# Reading a minibinder interface on a phage terminase small subunit

The target is the P27 family phage terminase small subunit from Ruthenibacterium lactatiformans.

Target sequence: MASVREIKADLETQLKAKGADTPTFKAMLDDYMFFYQQMKKAQADVRKNGLMVDAVSAAGKKYKKQNDCAKLAVLYNQRMLDILKQMGLTTERVQTPDDDGNL

Starting binder: MTLEELLEKLEEKYERLMERAKRKYTTIMSFQIDMLLEIVIFAVASGGEDDPEEAYKKAMSVVEEALKNIDDDPDARILRRLFRWFLEDD

Predicted structure:
């Protein structure tokens, strides 16, 4: 799997190749890398604290709830996908009749 | 089955899923898919459940609930499809 450094360099190369190495697209790349780091922080929280964390209700009672960082990681990944589309980059390869079922 | 055995099985399934994803998705999208699948593996490893099968089910339930909280838009469908595929038994 490609490293994050390789992905950033690939995005920079693709933007330059399409003549889109402008300040606007550079800001989009910066946003992509920002959300990547937020996603990594959310993943680290899940690894450290697990899936269920302590919480306190409005009434002051302690209870267990799902670790919100799992939801945040999914949300940040969705934001990164949105940015790829805004940069005009594709997520799927050229469609073929060959399909792996659910993918 | 032990937790170590479950984690080894999940990593084998993860590798098969990533090989399939690389055929359908670009390198950049495959990178993002990889990051999401790691959340499941981390969740099982850190779940604190004595029974490995219950740890697995609990981790999957958390991921599914997280997916329900995302707006139903075309971009989210890719993520939902991948998690459904990962959740299916071999």
């Amino acid at each position: 799997m490609a490293s994050v450094r390789e992905i950033k360099a690939d995005l920079e190369t693709q933007l330059k190749a399409k003549g889109a190495d402008t300040p606007t697209f550079k800001a989009m790349l910066d946003d992509y890398m920002f959300f990547y780091q937020q996603m990594k922080k959310a993943q680290a929280d899940v690894r450290k604290n697990g899936l269920m964390v302590d919480a306190v209700s409005a009434a002051g009672k302690k209870y267990k709830k799902q670790n919100d960082c799992a939801k945040l990681a999914v949300l940040y990944n969705q934001r990164m996908l949105d940015i790829l589309k805004q940069m005009g980059l594709t997520t799927e390869r050229v469609q073929t009749p060959d399909d792996d079922g659910n993918l | 089955m032990t937790l170590e055995e479950l984690l080894e099985k999940l990593e084998e399934k993860y590798e098969r899923l990533m090989e399939r994803a690389k055929r359908k998705y670009t390198t950049i999208m495959s990178f993002q898919i990889d990051m999401l699948l790691e959340i499941v593996i981390f969740a099982v490893a850190s779940g604190g459940e004595d029974d490995p099968e219950e740890a697995y089910k609990k981790a999957m339930s958390v991921v599914e609930e997280a997916l329900k909280n995302i707006d139903d838009d075309p971009d989210a469908r890719i993520l939902r499809r991948l998690f459904r595929w990962f959740l299916e038994d071999d």

Nothing here is measured in a laboratory: every structure and every effect is a computed prediction.

## The binder's helical face

Round 1 makes four replacements in the binder: Lys24→Arg, Gln32→Asn, Met35→Glu and Val62→Ile. Lys24, in helix 1, hydrogen-bonds to target Arg93 and Leu103. In helix 2, Gln32 bonds to target Tyr32 and Asn77, and Met35 rests on target Tyr36 and Met39. Val62, in helix 3, meets target Leu51 and Gln66.

In this variant, predicted recognition of the target is far better, and it becomes the incumbent, the design to beat. Arg24 and Glu35 form salt bridges with target Asp99 and Lys40, Asn32 bonds more extensively to target Asn77, and Ile62 reaches target Ala70 and Lys71. Complementary charge and closer packing plausibly help, though no replacement is tested alone.

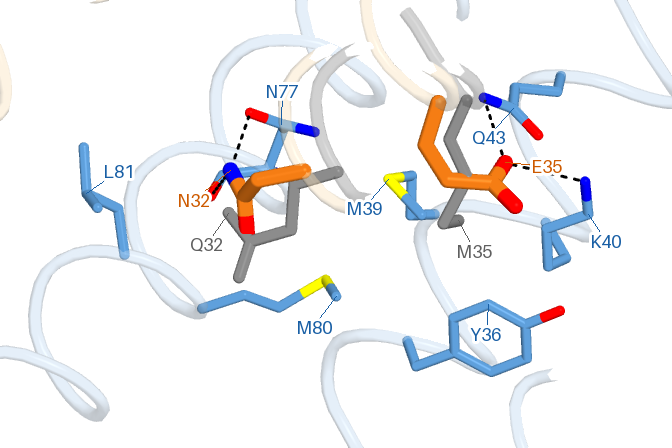
Gln32→Asn and Met35→Glu near target Met39, Lys40 and Asn77, with old side chains gray, new ones orange and target residues blue. The close-ups each come from a single predicted structure, whose polar contacts are dashed; the text counts only contacts that most of the models share.

Round 2 tries Arg20→Leu, Glu65→Gln, Asp75→Phe and Trp85→Asn. Asp75, in helix 4, contacts target Leu81 and hydrogen-bonds to Thr91, while the other three contribute little contact. In silico, the set should lower affinity sharply, and it is dropped. No reliable binding arrangement emerges. Phenylalanine cannot supply aspartate's hydrogen bond, which is one possible cost.

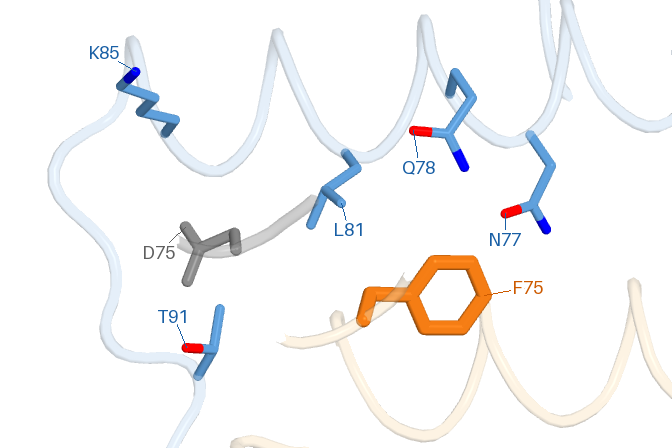
Asp75→Phe overlaid on the earlier pose, near target Leu81, Lys85 and Thr91.

Round 3 brings Ser30→Ile, Phe42→Tyr, Ala55→Phe and Ile62→Trp. Ser30 and Ala55 graze target Met1 and Leu51, Phe42 leans on target Arg47, and Ile62 covers target Gln66, Ala70 and Lys71. Introduced into the binder, these give a predicted affinity that is badly compromised, so the incumbent stays. All four new residues touch the target, and Trp62 even hydrogen-bonds to its Gln66. However, binder Ile28 and Ile39 lose contacts, suggesting that the added bulk disturbs the fit elsewhere.

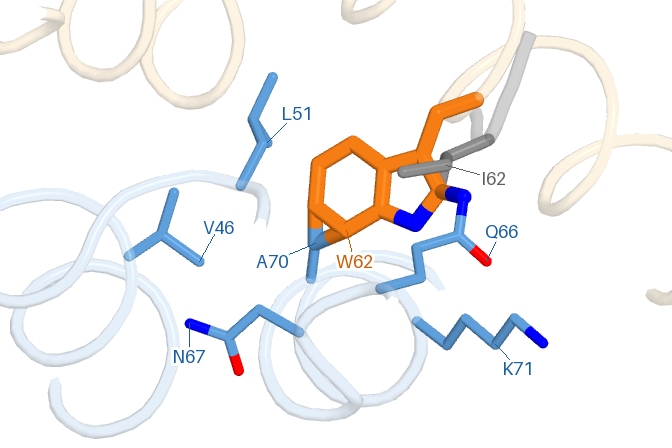
Ile62→Trp among target Leu51, Gln66, Asn67 and Ala70.

## Helix 1 and the target's tail

Round 4 combines Arg24→Tyr, Glu49→Asp and Arg81→Ser. Arg24 pairs with target Asp99 and bonds backbone to backbone with Arg93. Glu49 and Arg81 only brush target Met52 and Leu103. Relative to the incumbent, the variant probably binds far worse and is discarded. Its placement is uncertain, but removing two positive charges beside the target's acidic tail is a plausible cause.

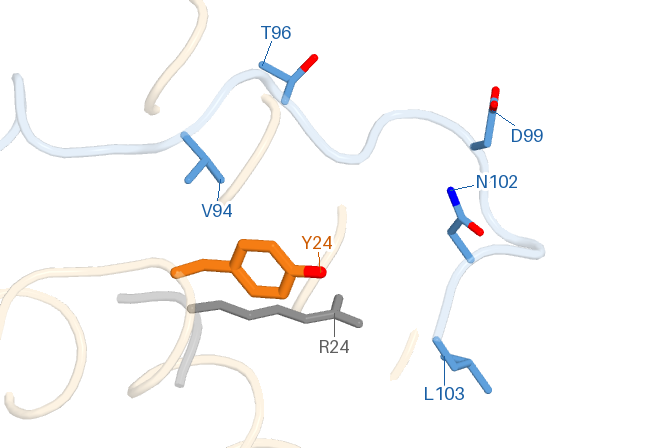
Arg24→Tyr near target Thr96, Asp99 and Leu103.

Round 5 tests Arg24→Asn, Thr26→Arg and Lys58→Asp. Arg24 holds the same tail contacts, and Thr26, in the following loop, hydrogen-bonds to target Thr90 and Thr91. Lys58 skims target Leu51 and Met52. Predicted recognition is far poorer, and the incumbent stands. With no dependable structure to inspect, we can only suspect the loss of the arginine's charge and the threonine's compact fit.

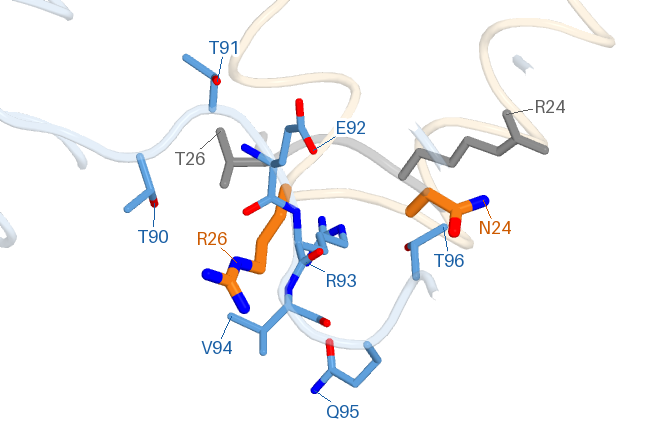
Arg24→Asn and Thr26→Arg overlaid on the earlier pose, beside target Thr90 to Thr96.

## The two ends of helix 2 and their neighbours

Round 6 introduces Phe42→Ile, Gly47→Ser and Leu67→Tyr. Phe42 lies against target Arg47, the loop residue Gly47 has no stable partner, and Leu67, in helix 3, touches target Val74. In silico, these should raise affinity, and all three enter the incumbent. Ile42 contacts target Gln43, Val46 and Arg47, while Tyr67 spans target Val74 and Gln78. Ser47 makes little contact, but binder Ser46 gains a backbone hydrogen bond with target Leu51. The branched isoleucine may seat this end of the helix more closely.

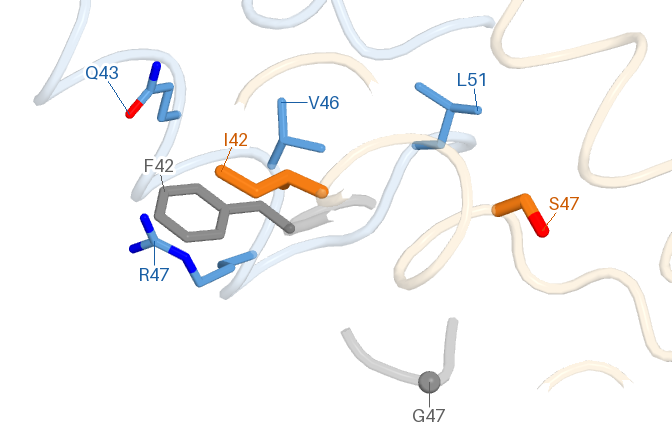
Phe42→Ile and Gly47→Ser beside target Gln43, Val46, Arg47 and Leu51.

Round 7 makes Thr26→Ser, Ser47→Trp and Tyr67→Gln. Thr26 both packs against and bonds to target Thr90 and Thr91, Ser47 grazes target Leu51 and Met52, and Tyr67 covers target Val74 and Gln78. The resulting affinity is predicted to be severely compromised, and nothing is kept. Trp47 settles onto target Leu51 and Met52, but Ser26 and Gln67 both lose their hold. Serine retains threonine's hydroxyl, so the missing methyl group may matter for positioning the loop.

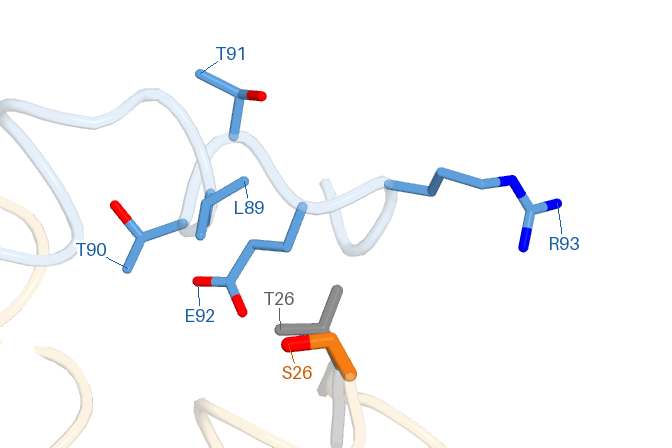
Thr26→Ser beside target Thr90, Thr91 and Glu92.

Round 8 tries Thr26→Ile, Ile62→Gln and Asp75→Asn. Thr26 bonds to target Thr90 and Thr91, Ile62 sits among target Leu51, Gln66, Ala70 and Lys71, and Asp75 now pairs with target Lys85. Relative to the incumbent, this probably binds much worse and is set aside. No convincing complex is predicted. The variant gives up a hydroxyl, a hydrophobic side chain and a charge at once, and any of these losses could matter.

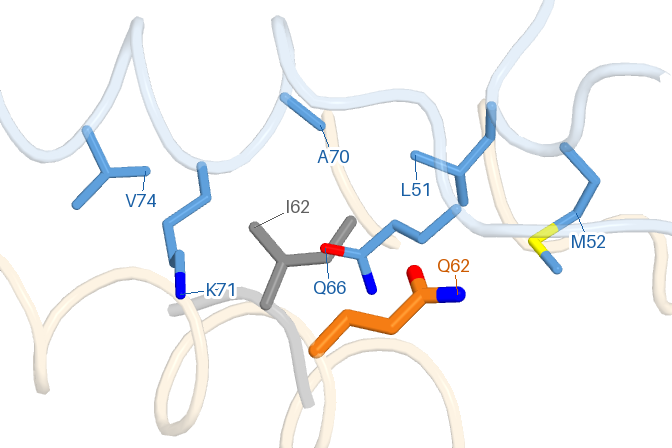
Ile62→Gln overlaid on the earlier pose, near target Leu51, Gln66, Ala70 and Lys71.

Round 9 combines Asp34→Val, Ala43→Gly, Asp75→Glu and Leu82→Phe. The old residues touch target Met1, Leu51, Lys85 and Leu103, respectively. Modelled recognition is far poorer, leaving the incumbent in place. The binder shifts: Glu75 bonds to target Thr90 without a salt bridge to Lys85, and Phe82 meets target Thr96 and Pro97. Val34, Gly43 and contacts in helix 1 fall away, so the new interactions seem to come at the expense of established ones.

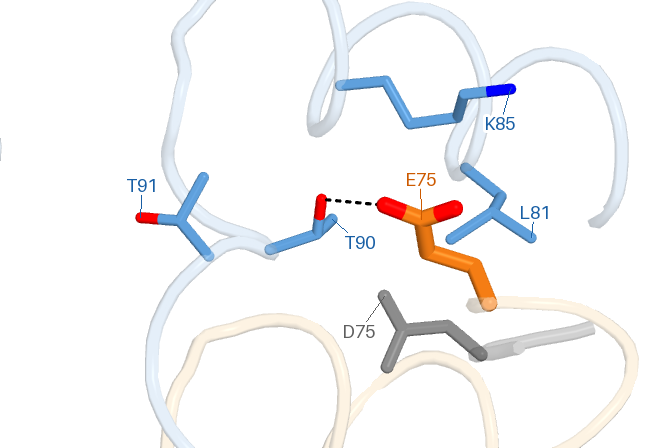
Asp75→Glu near target Leu81, Lys85 and Thr90.

## Along helix 2

Round 10 tests Phe31→Arg, Asn32→His, Lys58→Glu and Leu82→Tyr. Phe31 nestles against target Val4, Ile7 and Tyr36, and Asn32 bonds to target Asn77. Lys58 and Leu82 touch target Leu51 and Leu103. In silico, the set should lower affinity greatly, and it is rejected. His32 keeps bonding to target Asn77 and Glu58 bonds to target Gln66, but Arg31 retains only target Ile7 and Tyr82 disengages. Replacing an aromatic ring with a charge on a hydrophobic patch is a likely liability.

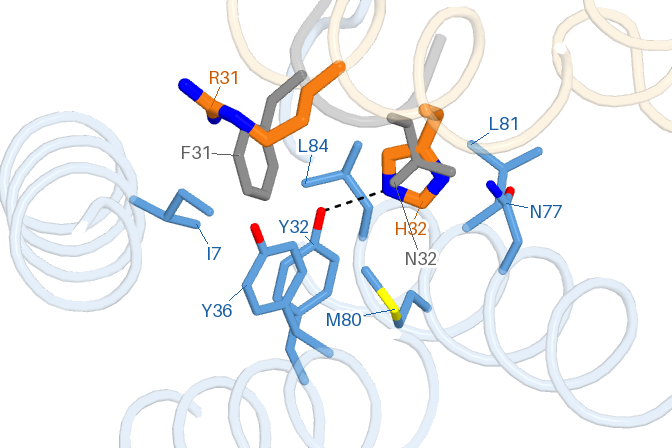
Phe31→Arg and Asn32→His near target Ile7, Tyr32, Tyr36 and Asn77.

Round 11 brings Ile28→Val, Ile39→Thr, Ser46→Asn and Ala66→Gly. Ile28 touches target Leu11 and Leu84, and Ile39 lies among target Met39, Gln43, Ala73 and Val74. Ser46 bonds to target Val46 and Leu51, and Ala66 rests on target Val74. Together they give a predicted affinity that is roughly conserved, so the incumbent remains. Val28 keeps the hydrophobic contacts, Thr39 trades packing for a hydrogen bond to target Gln43, and Asn46 preserves the backbone bond to target Leu51. These may offset Gly66's reduced contact.

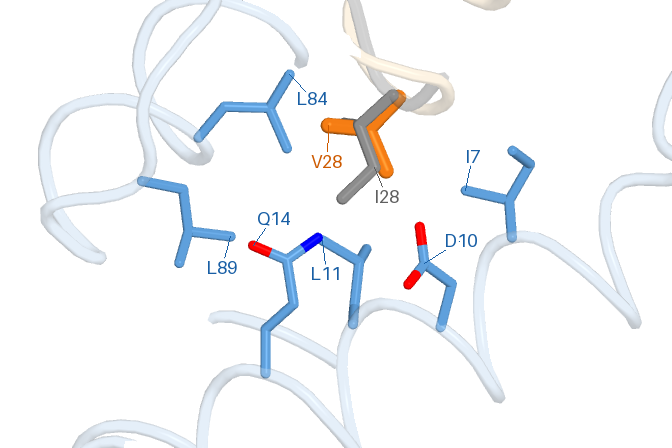
Ile28→Val among target Ile7, Leu11 and Leu84.

Round 12 makes Asn32→Leu, Asp34→Phe and Ile62→Trp. Asn32 bonds to target Asn77, Asp34 touches target Met1, and Ile62 fills the site beside target Leu51 and Ala70. Relative to the incumbent, the variant probably binds far worse and is dropped. Leu32 packs against target Met80, Leu81 and Leu84 but cannot make side-chain hydrogen bonds. Phe34 still touches target Met1. As in round 3, Trp62 coincides with binder Ile39 leaving target Val74, which suggests crowding.

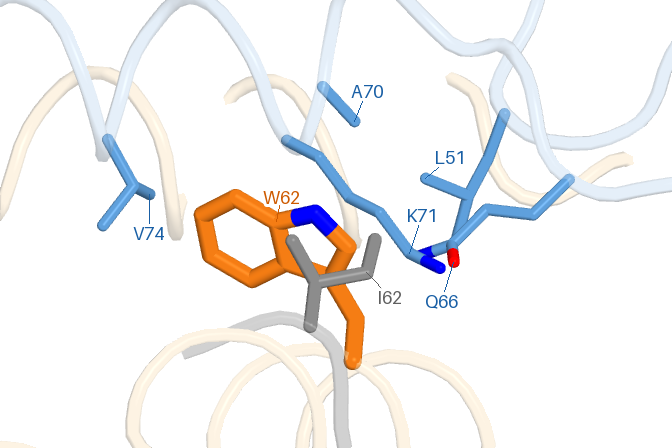
Ile62→Trp among target Leu51, Gln66, Ala70 and Val74.

## Helices 1 and 4 and the surrounding contacts

Round 13 tries Arg24→Lys, Ala43→Leu, Ala76→Pro and Leu82→Phe. Arg24 now pairs with target Glu92, Ala43 and Leu82 touch target Leu51 and Leu103, and Ala76 has no regular partner. Predicted recognition is far poorer, and none is adopted. No trustworthy pose is available to explain why. Lysine keeps the charge but offers fewer hydrogen bonds than arginine, and proline could distort helix 4.

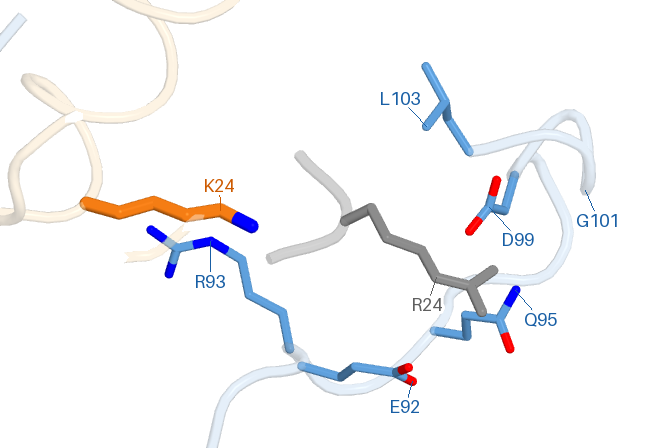
Arg24→Lys overlaid on the earlier pose, near target Glu92, Arg93 and Leu103.

Round 14 combines Arg24→Trp, Asp34→Glu and Ser46→Ala. Arg24 engages target Glu92, Arg93 and Leu103, Asp34 touches target Met1, and Ser46 bonds to the backbone of target Val46 and Leu51. In silico, these should lower affinity, so the incumbent holds. Trp24 keeps the backbone bond and finds target Pro97, but loses the salt bridge. Glu34 still meets target Met1, while Ala46 loses the bond to target Val46. The missing polar interactions probably outweigh the new packing.

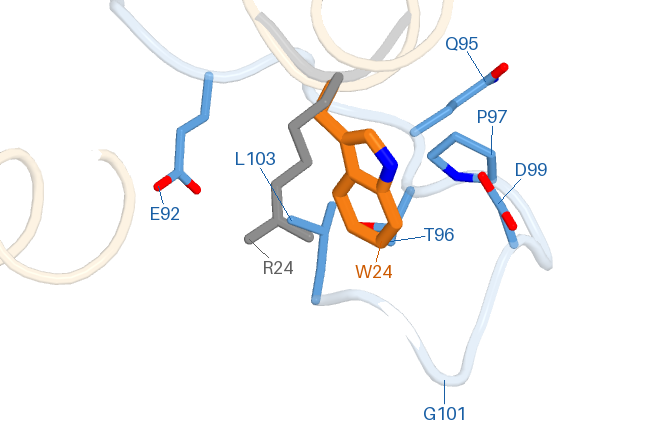
Arg24→Trp near target Glu92, Pro97 and Leu103.

Round 15 introduces Ala43→Leu, Ile70→Lys and Asp75→Pro. Ala43 touches target Leu51, and Ile70, in the loop before helix 4, has no lasting contact. Asp75 pairs with target Lys85 but also sits near the like-charged Glu92. The predicted affinity is improved, and this becomes the incumbent. Leu43 reaches target Val46 and Ala70, Lys70 forms a salt bridge with target Asp82, and Pro75 stays against target Leu81. Added packing and better charge matching may both contribute. Leu43 also appeared in round 13, a reminder that a combination's outcome is not a verdict on each member.

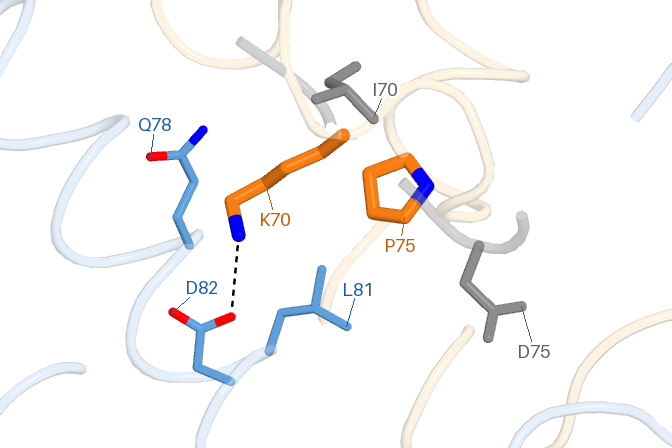
Ile70→Lys and Asp75→Pro near target Gln78, Leu81 and Asp82, with the old binder overlaid on the new pose.

Round 16 tests Lys58→Leu, Ala66→Gly and Phe86→Tyr. Lys58 touches target Leu51, Ala66 contacts target Val74 and Gln78, and Phe86 makes no consistent contact. Relative to the incumbent, this probably binds much worse and is discarded. The binder has no clear predicted position, and the contacts do not explain the drop. Gly66 was tolerated in round 11, so the other replacements or the changed background may matter.

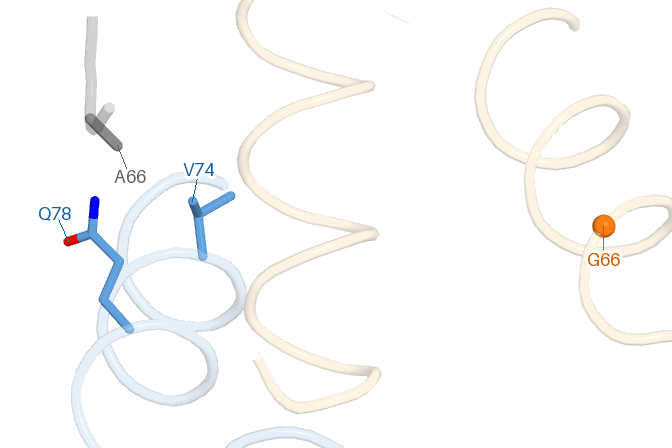
Ala66→Gly overlaid on the earlier pose, near target Val74 and Gln78.

## What the target asks of a binder

The best design is that of round 15, which carries the replacements from rounds 1, 6 and 15. It has a confidently modelled interface and is predicted to bind far better than the starting binder.

Final binder: MTLEELLEKLEEKYERLMERAKRRYTTIMSFNIDELLEIVIILVASSGEDDPEEAYKKAMSIVEEAYKNKDDDPPARILRRLFRWFLEDD

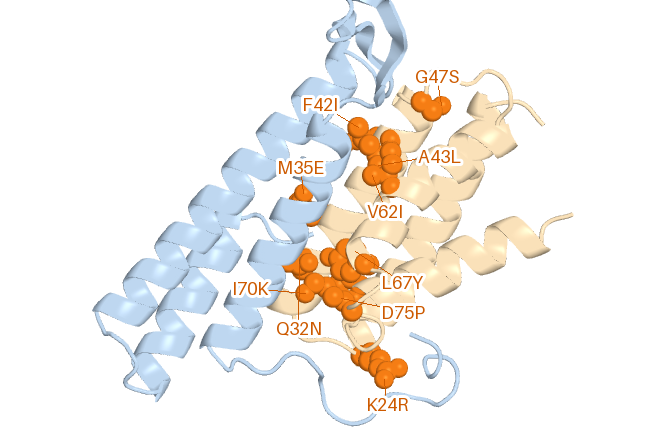
The whole final complex, with the target pale blue, the binder pale orange and side chains that differ from the start as orange spheres.

Because replacements always came in groups, these preferences are inferences. The predictions favor a hydrophobic face on binder helix 2: isoleucine or valine at 28, an aromatic ring at 31, and aliphatic side chains at 39, 42 and 43, although threonine can serve at 39. Within that face, Asn32 supplies hydrogen bonds to target Asn77. On binder helix 3, Ile62 and Tyr67 extend the packing.

Around this core, the predictions favor matched charges, with binder Glu35 facing target Lys40 and binder Lys70 facing target Asp82. Binder Arg24 and Thr26 hold the target's tail, and every variant replacing either is predicted to bind worse. Proline suits binder position 75, while binder Asp73 pairs with target Lys85.

The predictions argue against a charge at binder position 31, a purely hydrophobic side chain at 32, tryptophan at 62 and larger aromatics in place of Leu82.